Nanobody design against a Pseudomonas viridiflava Fic domain protein

The target was a KPN_03553-type Fic domain protein from Pseudomonas viridiflava.

Target sequence: MRGAIKAYEALAQYQAHSMDSLLDAHKKMTEEILPDAGHFRRGGVGIHKGDEVVHVAPQADRVQVLMTDLLHWLEHTEDHSLILSCVFHYEFEFIHPFSDGNGRMGRLWQTLILGQWREIFYSLPIENTIKNNQKNYLLPALKQAGYRYEPSRQP

Starting nanobody, numbered sequentially along the chain: QVQLAETGGGLVQPGGARTLSCAASESSISGYAIGWYRQAPGKPRELVAEISRYDEANYGDSLKGRFTISRDNAANTVNLQMNNLAPEDTALYYCNALRSFLRGFAEYWGQGTQVTVSS

The two are predicted to dock like this:
């Protein structure tokens, strides 16, 4: 059985700003294939596009504090859920907190953040939602809110 | 750019206490997560304590209860209270300031201050 199905079935139980929810979702998603399922990575990682390393993720000993800050920001910031989902995903991809499964976890958490705002987003393709709003709404709103969001530099 | 300076190190008796201070200049630390790390000769660097920009603290394994981190944004400092020190706590202690990728990634390290626990 695919681990992503287990994690999606548990979405109603998760809180987007909860570290325990995040770790449990990664565990359910990856426990059949990863020995460190449900735990942050202990080693370094590079992120590639083709032959080129485009980002070297933070050393493993900084992951905990970066994720703590990100989740606290998510809990307390009053921006629109669409902004929150994109900002979270952007930061999550740069932190790259797990040894594997970061892409699927990032998409799962975008779904969770948007779905907590409106349940219809549990059923919608997130990529289309971001694409359809990016030029006219999302980029200006991110700039107005003071975020450095550069989609061309996203790993 | 943030410049970090550690103070408070030195020689201490076993069971003793020390407060380390990480003072920042050039910029405010209010936008940064601040961490204390230590490295003994021949060993890897390890986390001692960290405090998020939102004052949420985290500690290295087995150090909770003996060590306390606190932030004072008005003084632009982060302090590490260390109690019941043992020879195993002998190390060079560094502070680190870290800012998220969304706010413009930045990381700064201090030069470190030596803590030596004699037997």
């Amino acid at each position: 059985m695919r681990g992503a199905i287990k994690a999606y079935e548990a979405l109603a139980q998760y809180q987007a700003h909860s570290m325990d929810s995040l770790l449990d979702a990664h565990k359910k998603m990856t426990e059949e294939i990863l020995p460190d399922a449900g735990h942050f990575r202990r080693g370094g990682v590079g992120i590639h596009k083709g032959d080129e390393v485009v980002h070297v993720a933070p050393q493993a000993d900084r992951v905990q504090v970066l994720m703590t800050d990100l989740l606290h920001w998510l809990e307390h910031t009053e921006d629109h859920s669409l902004i929150l989902s994109c900002v979270f995903h952007y930061e999550f991809e740069f932190i790259h907190p797990f040894s594997d499964g970061n892409g699927r976890m990032g998409r799962l958490w975008q779904t969770l953040i948007l779905g907590q705002w409106r349940e219809i987003f549990y059923s919608l393709p997130i990529e289309n939602t971001i694409k359809n709003n990016q030029k006219n709404y999302l980029l200006p709103a991110l700039k107005q809110a003071g975020y450095r969001y550069e989609p061309s530099r996203q790993p | 750019q943030v410049q970090l300076a550690e103070t408070g190190g030195g020689l201490v008796q076993p069971g003793g206490a020390r407060t380390l201070s990480c003072a920042a200049s050039e910029s405010s630390i209010s936008g940064y997560a601040i961490g204390w790390y230590r490295q003994a000769p021949g060993k890897p660097r390890e986390l001692v304590a960290e405090i998020s920009r939102y004052d949420e603290a985290n500690y290295g394994d087995s150090l909770k209860g003996r060590f306390t981190i606190s932030r004072d944004n008005a003084a632009n400092t982060v302090n590490l209270q260390m109690n019941n020190l043992a020879p195993e706590d002998t190390a060079l202690y560094y502070c680190n300031a870290l800012r998220s990728f969304l706010r413009g990634f930045a990381e700064y390290w201090g030069q470190g201050t030596q803590v030596t626990v004699s037997s």

All structures and shifts in binding were computed, not measured.

1. The Ser100Glu+Leu102Phe variant of the binder was predicted to lose much of its affinity. In CDR3, Ser100 had grazed target Leu66 and Glu91, while Leu102 had rested against target Val87, Tyr90 and Glu91. The variant had no reliable pose. A carboxylate beside Glu91 may have been repelled, or the ring at 102 may have been too bulky.

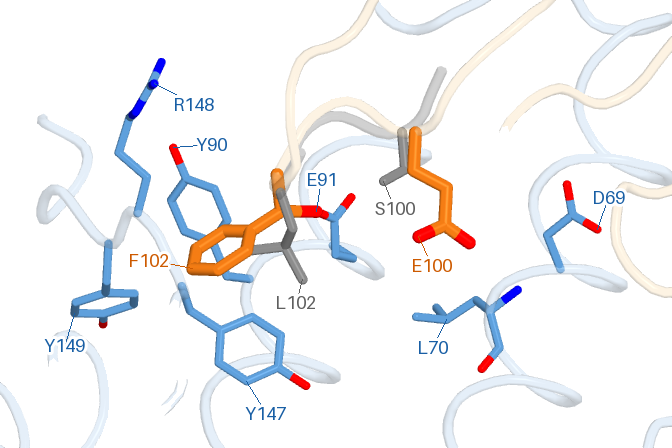
Ser100Glu+Leu102Phe near target Tyr90, Glu91 and Arg148, with old side chains gray, new ones orange and target residues blue. Each close-up shows one of several predicted models, with close polar atoms joined by dashes; the text counts only contacts that most of the models share.

2. The Glu56Thr+Gly104Lys changes left predicted affinity about the same. In CDR2, Thr56 kept contact with target Thr68 but gave up Glu56's packing and hydrogen bond with target His72. In CDR3, Lys104 brushed target Glu150, where glycine had brushed Arg148. The pose shifted, moving binder Phe101 from target His55 and Pro58 toward Trp73, Val87 and Tyr149, so gains may have offset losses. Neither change was kept.

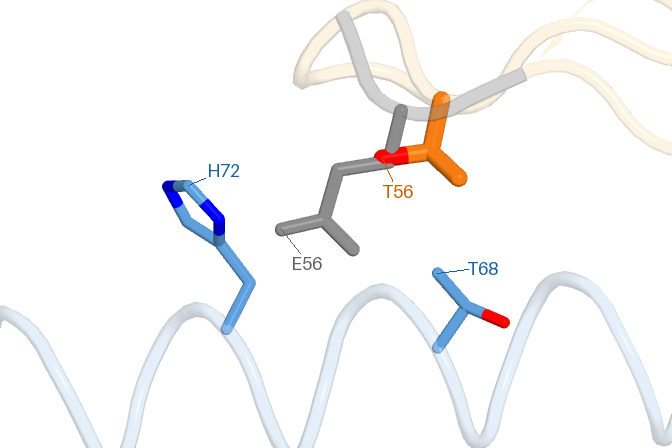
Glu56Thr beside target Thr68 and His72.

3. Of the parent sequence and the Asn58Thr+Glu107Tyr variant, the better predicted binder was the parent, by far. Asn58 in CDR2 had only skimmed target Gln64, but Glu107 in CDR3 had formed a salt bridge with target Arg62. The variant could not be placed with confidence. Losing that charge pair was a plausible cause, although the changes were not tested separately.

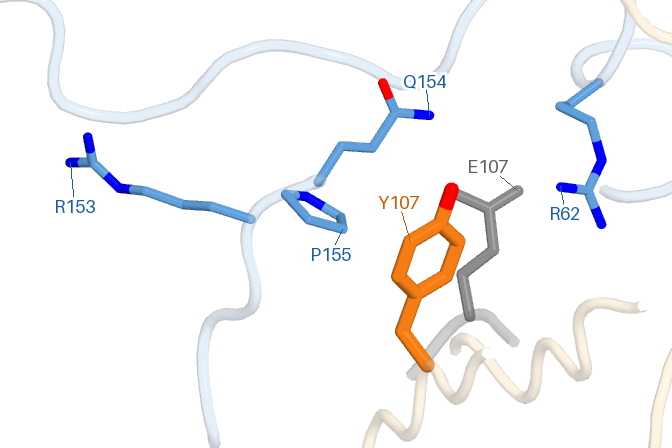
Glu107Tyr with target Arg62, Arg153, Gln154 and Pro155.

4. With Gly31Pro+Leu102Ser, modelled binding to the target got better. Ser102 gave up leucine's packing, kept the backbone hydrogen bonds to target Glu91 and Arg148, and added a side-chain hydrogen bond to Glu91. A small hydroxyl may have suited that carboxylate better than a hydrocarbon did. Position 31 in CDR1 made no lasting target contact before or after, though proline could have helped by stiffening the loop. This variant became the parent sequence.

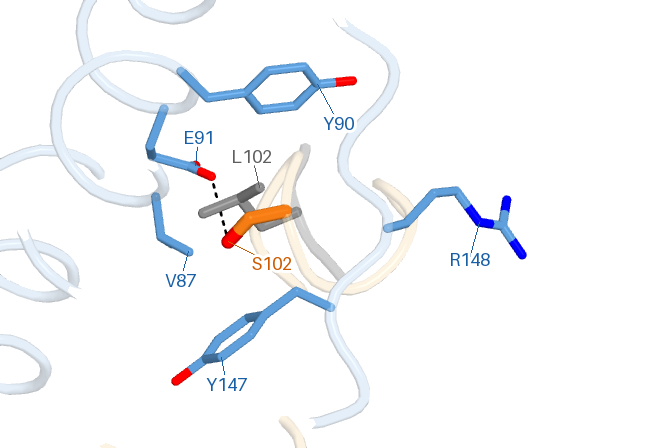
Leu102Ser among target Val87, Tyr90, Glu91 and Arg148.

5. Within the binder, Ala33Val+Arg53Ala sharply decreased predicted affinity. Ala33 in CDR1 had lightly touched target Asp69, and Arg53 in CDR2 had done the same with target Asp69 and Trp73. No dependable pose emerged. Such faint contacts did not explain so large a loss, though removing a positive charge near Asp69 may have mattered.

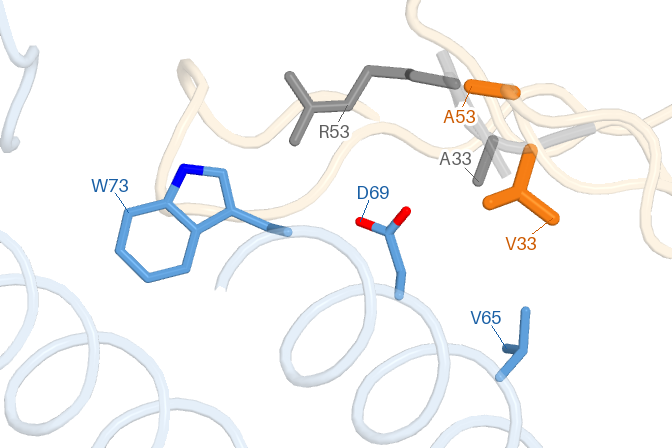
Ala33Val+Arg53Ala near target Val65, Asp69 and Trp73.

6. The Tyr54Arg+Ser100Thr variant lost a great deal of predicted affinity. Tyr54 in CDR2 had lain against target His72, Trp73 and His76, and Ser100 had just reached target Asp69 and Glu91. The variant's placement was uncertain. A flexible, charged arginine may have matched that ring-rich stretch of helix poorly, and threonine's extra methyl may have crowded CDR3.

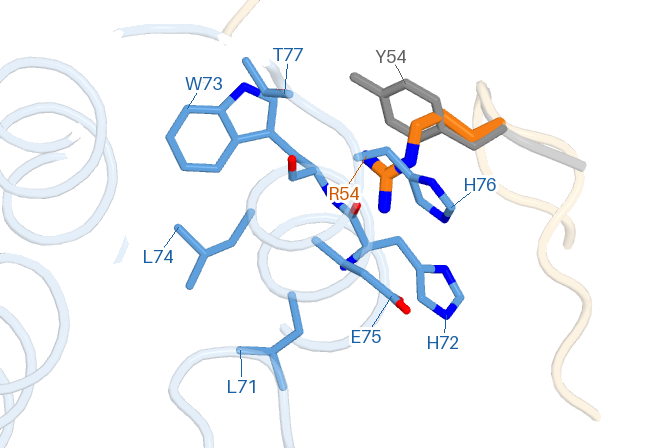
Tyr54Arg overlaid on the parent's pose, by target His72, Trp73 and His76.

7. The Glu56Ala+Phe101His changes severely compromised computed affinity. Glu56 had contacted target His72 and hydrogen-bonded to His76, whereas alanine only grazed target Thr68. In CDR3, Phe101 had nestled among target His55, Pro58, Glu91, Phe94 and Ile95. Histidine kept the backbone hydrogen bond to Glu91 but packed only against target Tyr90 and Phe94. The smaller, more polar ring probably filled this largely hydrophobic site less well, though either change could have driven the loss.

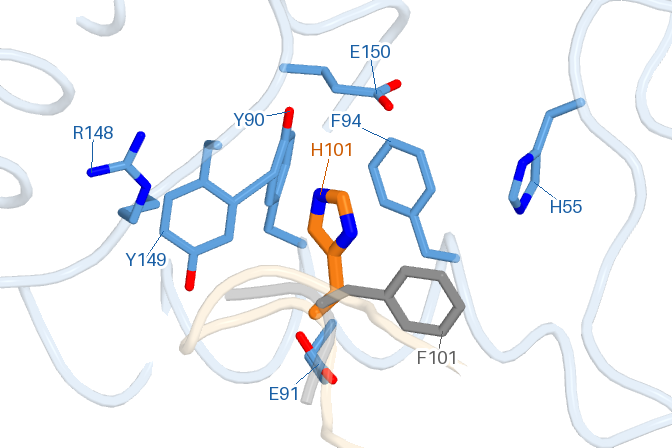
Phe101His with target His55, Tyr90, Glu91 and Phe94.

8. Between the parent sequence and the Tyr54Glu+Leu98Lys variant, the prediction strongly favored the parent. Leu98 in CDR3 had covered target Val65 and Leu66, and Tyr54 had covered the target's His72, Trp73 and His76. The variant found no convincing pose. Each change put a charge where an uncharged side chain had packed, and burying it would likely have been costly.

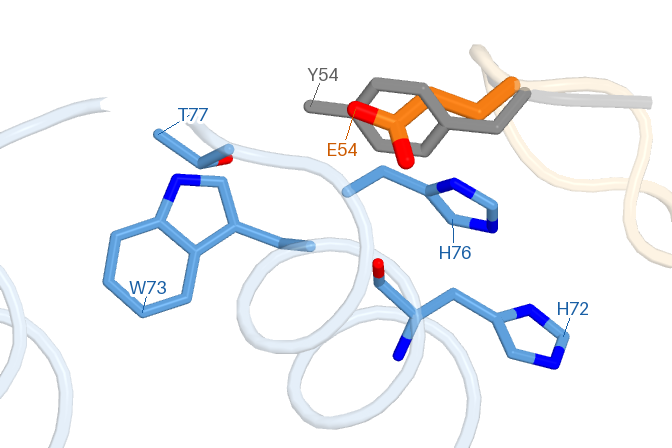
Tyr54Glu overlaid on the parent's pose, near target His72, Trp73 and His76.

9. With Tyr54Phe+Ser102Val, predicted binding got worse. Phe54 lay against target Asp69 and His72, no longer Trp73 and His76, and binder Glu56 lost its hydrogen bond to His76. Val102 packed against target Val87, Glu91 and Tyr147 but lacked serine's side-chain bond to Glu91 and its backbone bond to target Arg148. Each change removed a hydroxyl, and the new packing apparently did not compensate.

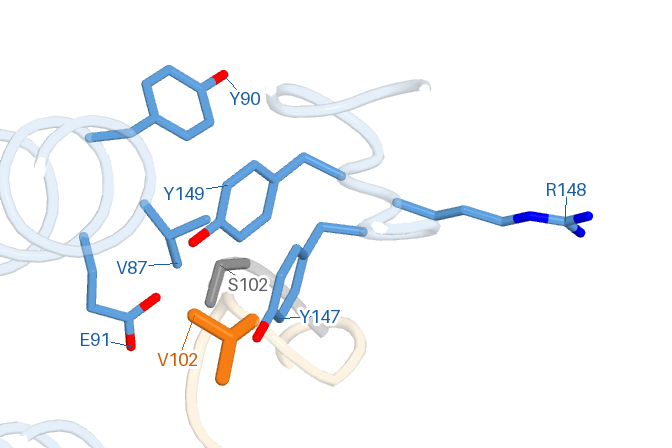
Ser102Val among target Val87, Glu91, Tyr147 and Arg148.

10. In the binder, Tyr54His+Ser100Tyr greatly decreased expected affinity. No trustworthy pose remained to show new contacts. Histidine may have covered the target's His72, Trp73 and His76 less well than Tyr54 had, and a large ring may not have fitted where Ser100 had sat near target Asp69 and Glu91.

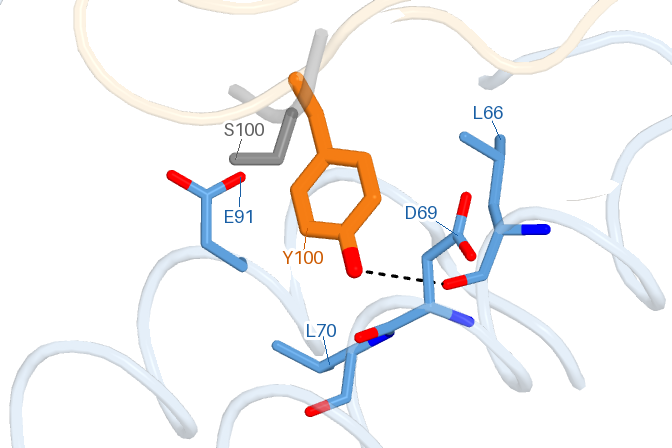
Ser100Tyr with target Leu66, Asp69, Leu70 and Glu91.

11. The Ser102Lys+Gly104Ile variant suffered a large loss of predicted affinity. Ser102 had hydrogen-bonded to target Glu91 and Arg148, and Gly104 had just reached Arg148. The variant's binding mode was unresolved. Lysine could in principle pair with Glu91 but may have been too long here, while isoleucine may have blocked a loop shape that glycine allowed.

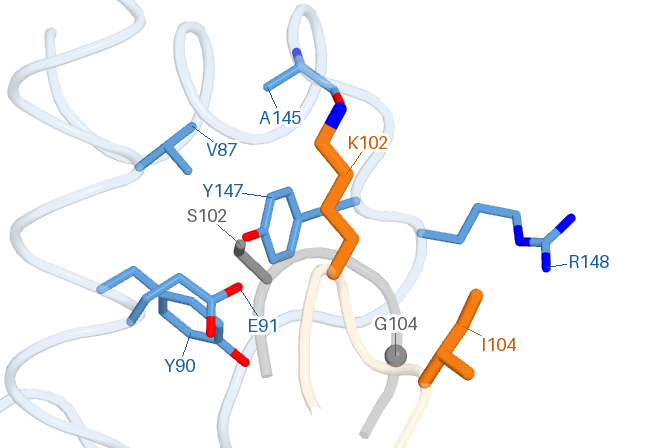
Ser102Lys+Gly104Ile near target Glu91, Tyr147 and Arg148.

12. The Phe101Tyr+Glu107Asp changes boosted predicted affinity for the target. Tyr101 stayed against target His55, Pro58, Phe94 and Ile95 and kept the backbone bond to Glu91, though it no longer packed on that residue. The shorter Asp107 preserved the salt bridge with target Arg62. Elsewhere, binder Ser100 gained a hydrogen bond to Glu91, Ser102 settled against it, and Arg53 met target Trp73, while binder Glu50 and Glu56 lost packing on target Val65 and His72, respectively. The benefit may have come from this resettling and could not be assigned to either change. This variant became the parent sequence.

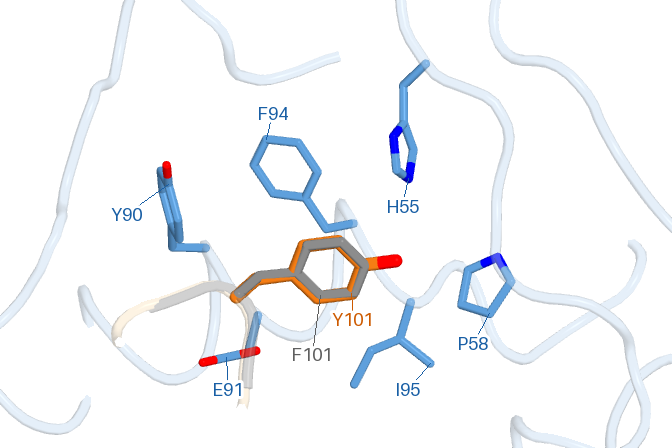
Phe101Tyr among target His55, Pro58, Phe94 and Ile95.

13. Of the new parent sequence and its Tyr54Arg+Ser100Thr variant, the parent was by far the better modelled binder. As in step 6, this pair gave no reliable pose. Tyr54 had still rested on target His72, Trp73 and His76, and Ser100 now had a hydrogen bond to target Glu91 that a branched side chain might have disturbed.

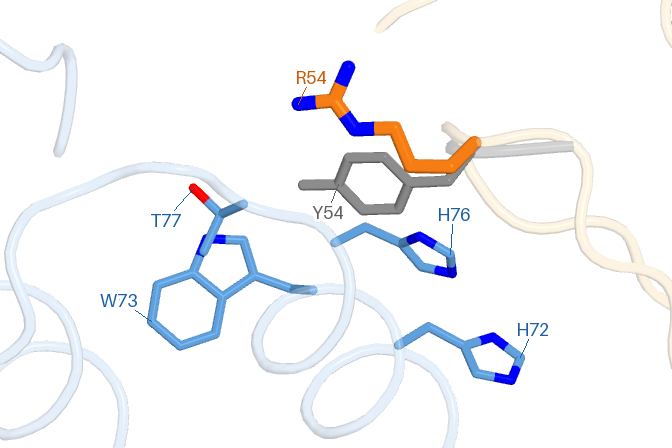
Tyr54Arg overlaid on the parent's pose, with target His72, Trp73, His76 and Thr77.

14. With Leu98Val+Ser102Leu, computed binding got much worse. Val98 still touched target Val65 and Leu66. Leu102 packed against target Val87, Tyr90, Glu91, Tyr147 and Tyr149 but could not make serine's side-chain bond to Glu91, and binder Tyr101 came away from target His55 and Pro58. Bulk at 102 may have displaced its neighbor, which would fit step 4, although the shorter side chain at 98 could also have contributed.

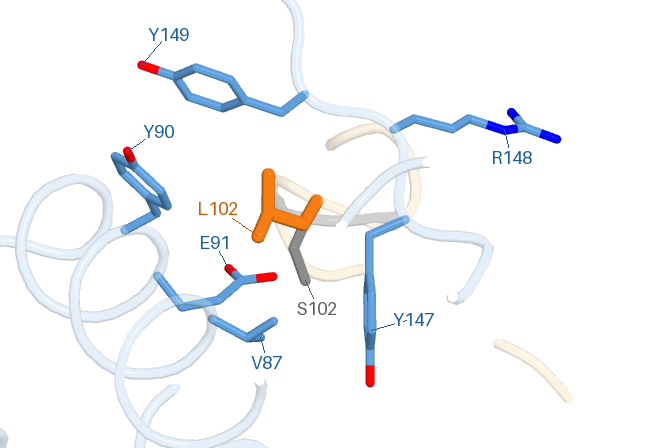
Ser102Leu among target Val87, Tyr90, Glu91 and Tyr149.

15. Within CDR3, Tyr101Thr+Phe105Tyr steeply decreased the binder's predicted affinity. Tyr101 had spanned target His55, Pro58, Phe94 and Ile95, and Phe105 had leaned on target Leu66. The variant could not be positioned reliably. Threonine was probably too small to replace the ring, and a hydroxyl at 105 may have been unwelcome near leucine.

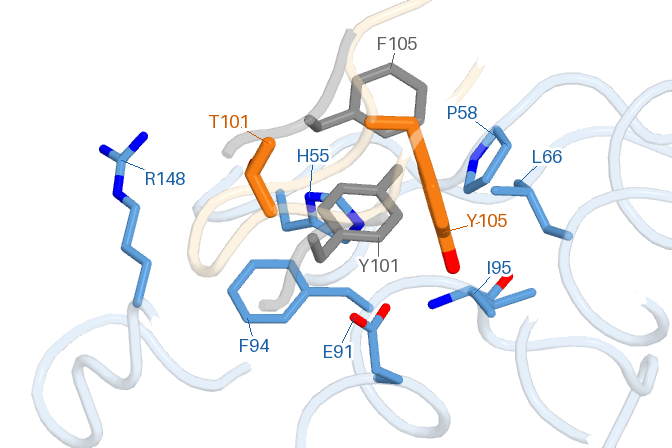
Tyr101Thr+Phe105Tyr overlaid on the parent's pose, near target His55, Leu66 and Phe94.

16. The Tyr54Leu+Ser100Asn variant was predicted to lose affinity. Leu54 reached target His76 but not His72 or Trp73, and binder Ser52 and Arg53 also lost their packing on those residues, although binder Glu56 regained His72. Asn100 kept a hydrogen bond to target Glu91 and packed against it. The contacts pointed toward the missing ring at 54, without isolating it.

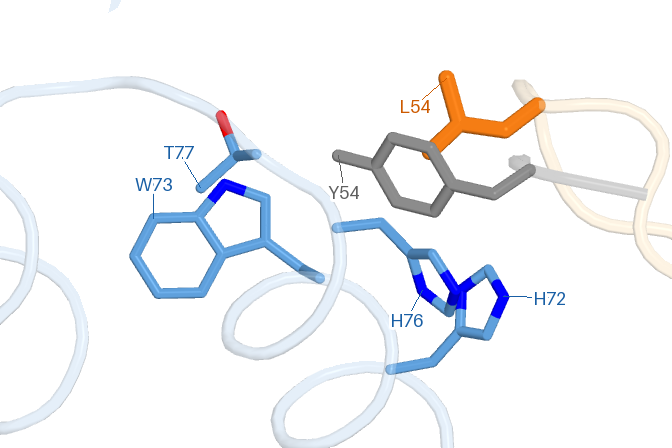
Tyr54Leu beside target His72, Trp73 and His76.

17. The Tyr54Ser+Tyr101Thr changes heavily compromised modelled affinity. Small polar side chains replaced the rings that had lain on the target's His72–His76 stretch and on its site around Phe94. No credible pose was found, presumably because too little packing surface remained.

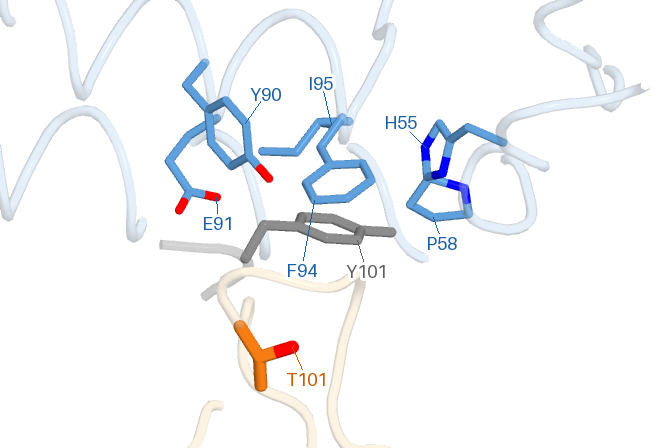
Tyr101Thr with target His55, Pro58, Phe94 and Ile95.

The best design came from step 12 and carried Gly31Pro+Phe101Tyr+Leu102Ser+Glu107Asp. It was predicted to bind far better than the starting nanobody, with a confidently modelled interface.

Final sequence: QVQLAETGGGLVQPGGARTLSCAASESSISPYAIGWYRQAPGKPRELVAEISRYDEANYGDSLKGRFTISRDNAANTVNLQMNNLAPEDTALYYCNALRSYSRGFADYWGQGTQVTVSS

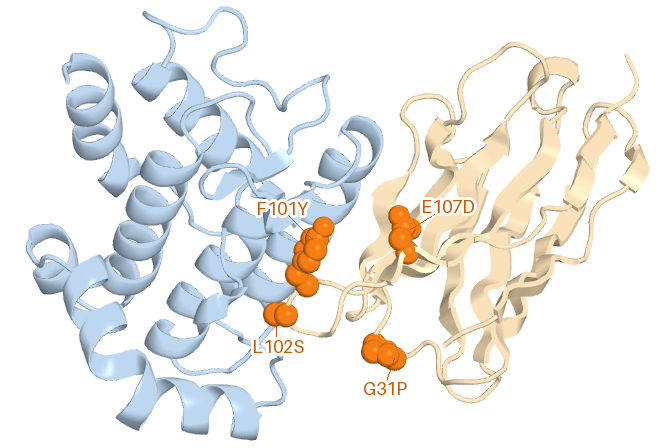
The whole final complex, with the target pale blue, the binder pale orange and side chains that differ from the start as orange spheres.

Because changes came in pairs, the preferences of single positions were inferred. In CDR3, the predictions favored a large aromatic residue at 101, tyrosine or phenylalanine, against target His55, Pro58, Phe94 and Ile95. They favored small serines on either side, at 100 and 102, hydrogen-bonding to target Glu91, with the backbone of 102 also bonded to target Arg148. Hydrophobic Leu98 and Phe105 covered the target's Val65–Leu66 patch, and an acidic residue at 107 paired with target Arg62.

In CDR2, the predictions favored tyrosine at 54 against target His72, Trp73 and His76. Every variant that replaced it fared worse, those with phenylalanine or leucine less severely. Beside it, binder Arg53 formed a salt bridge with target Asp69 in the final model, while framework Arg45 paired with target Asp61.

The predictions disfavored variants with charges at binder positions 54 or 98, small or more polar replacements for the six-membered ring at 101, side chains larger than serine at 100 or 102, or no acid at 107. Around target Glu91, they favored small hydrogen-bonding side chains over extra hydrophobic contact.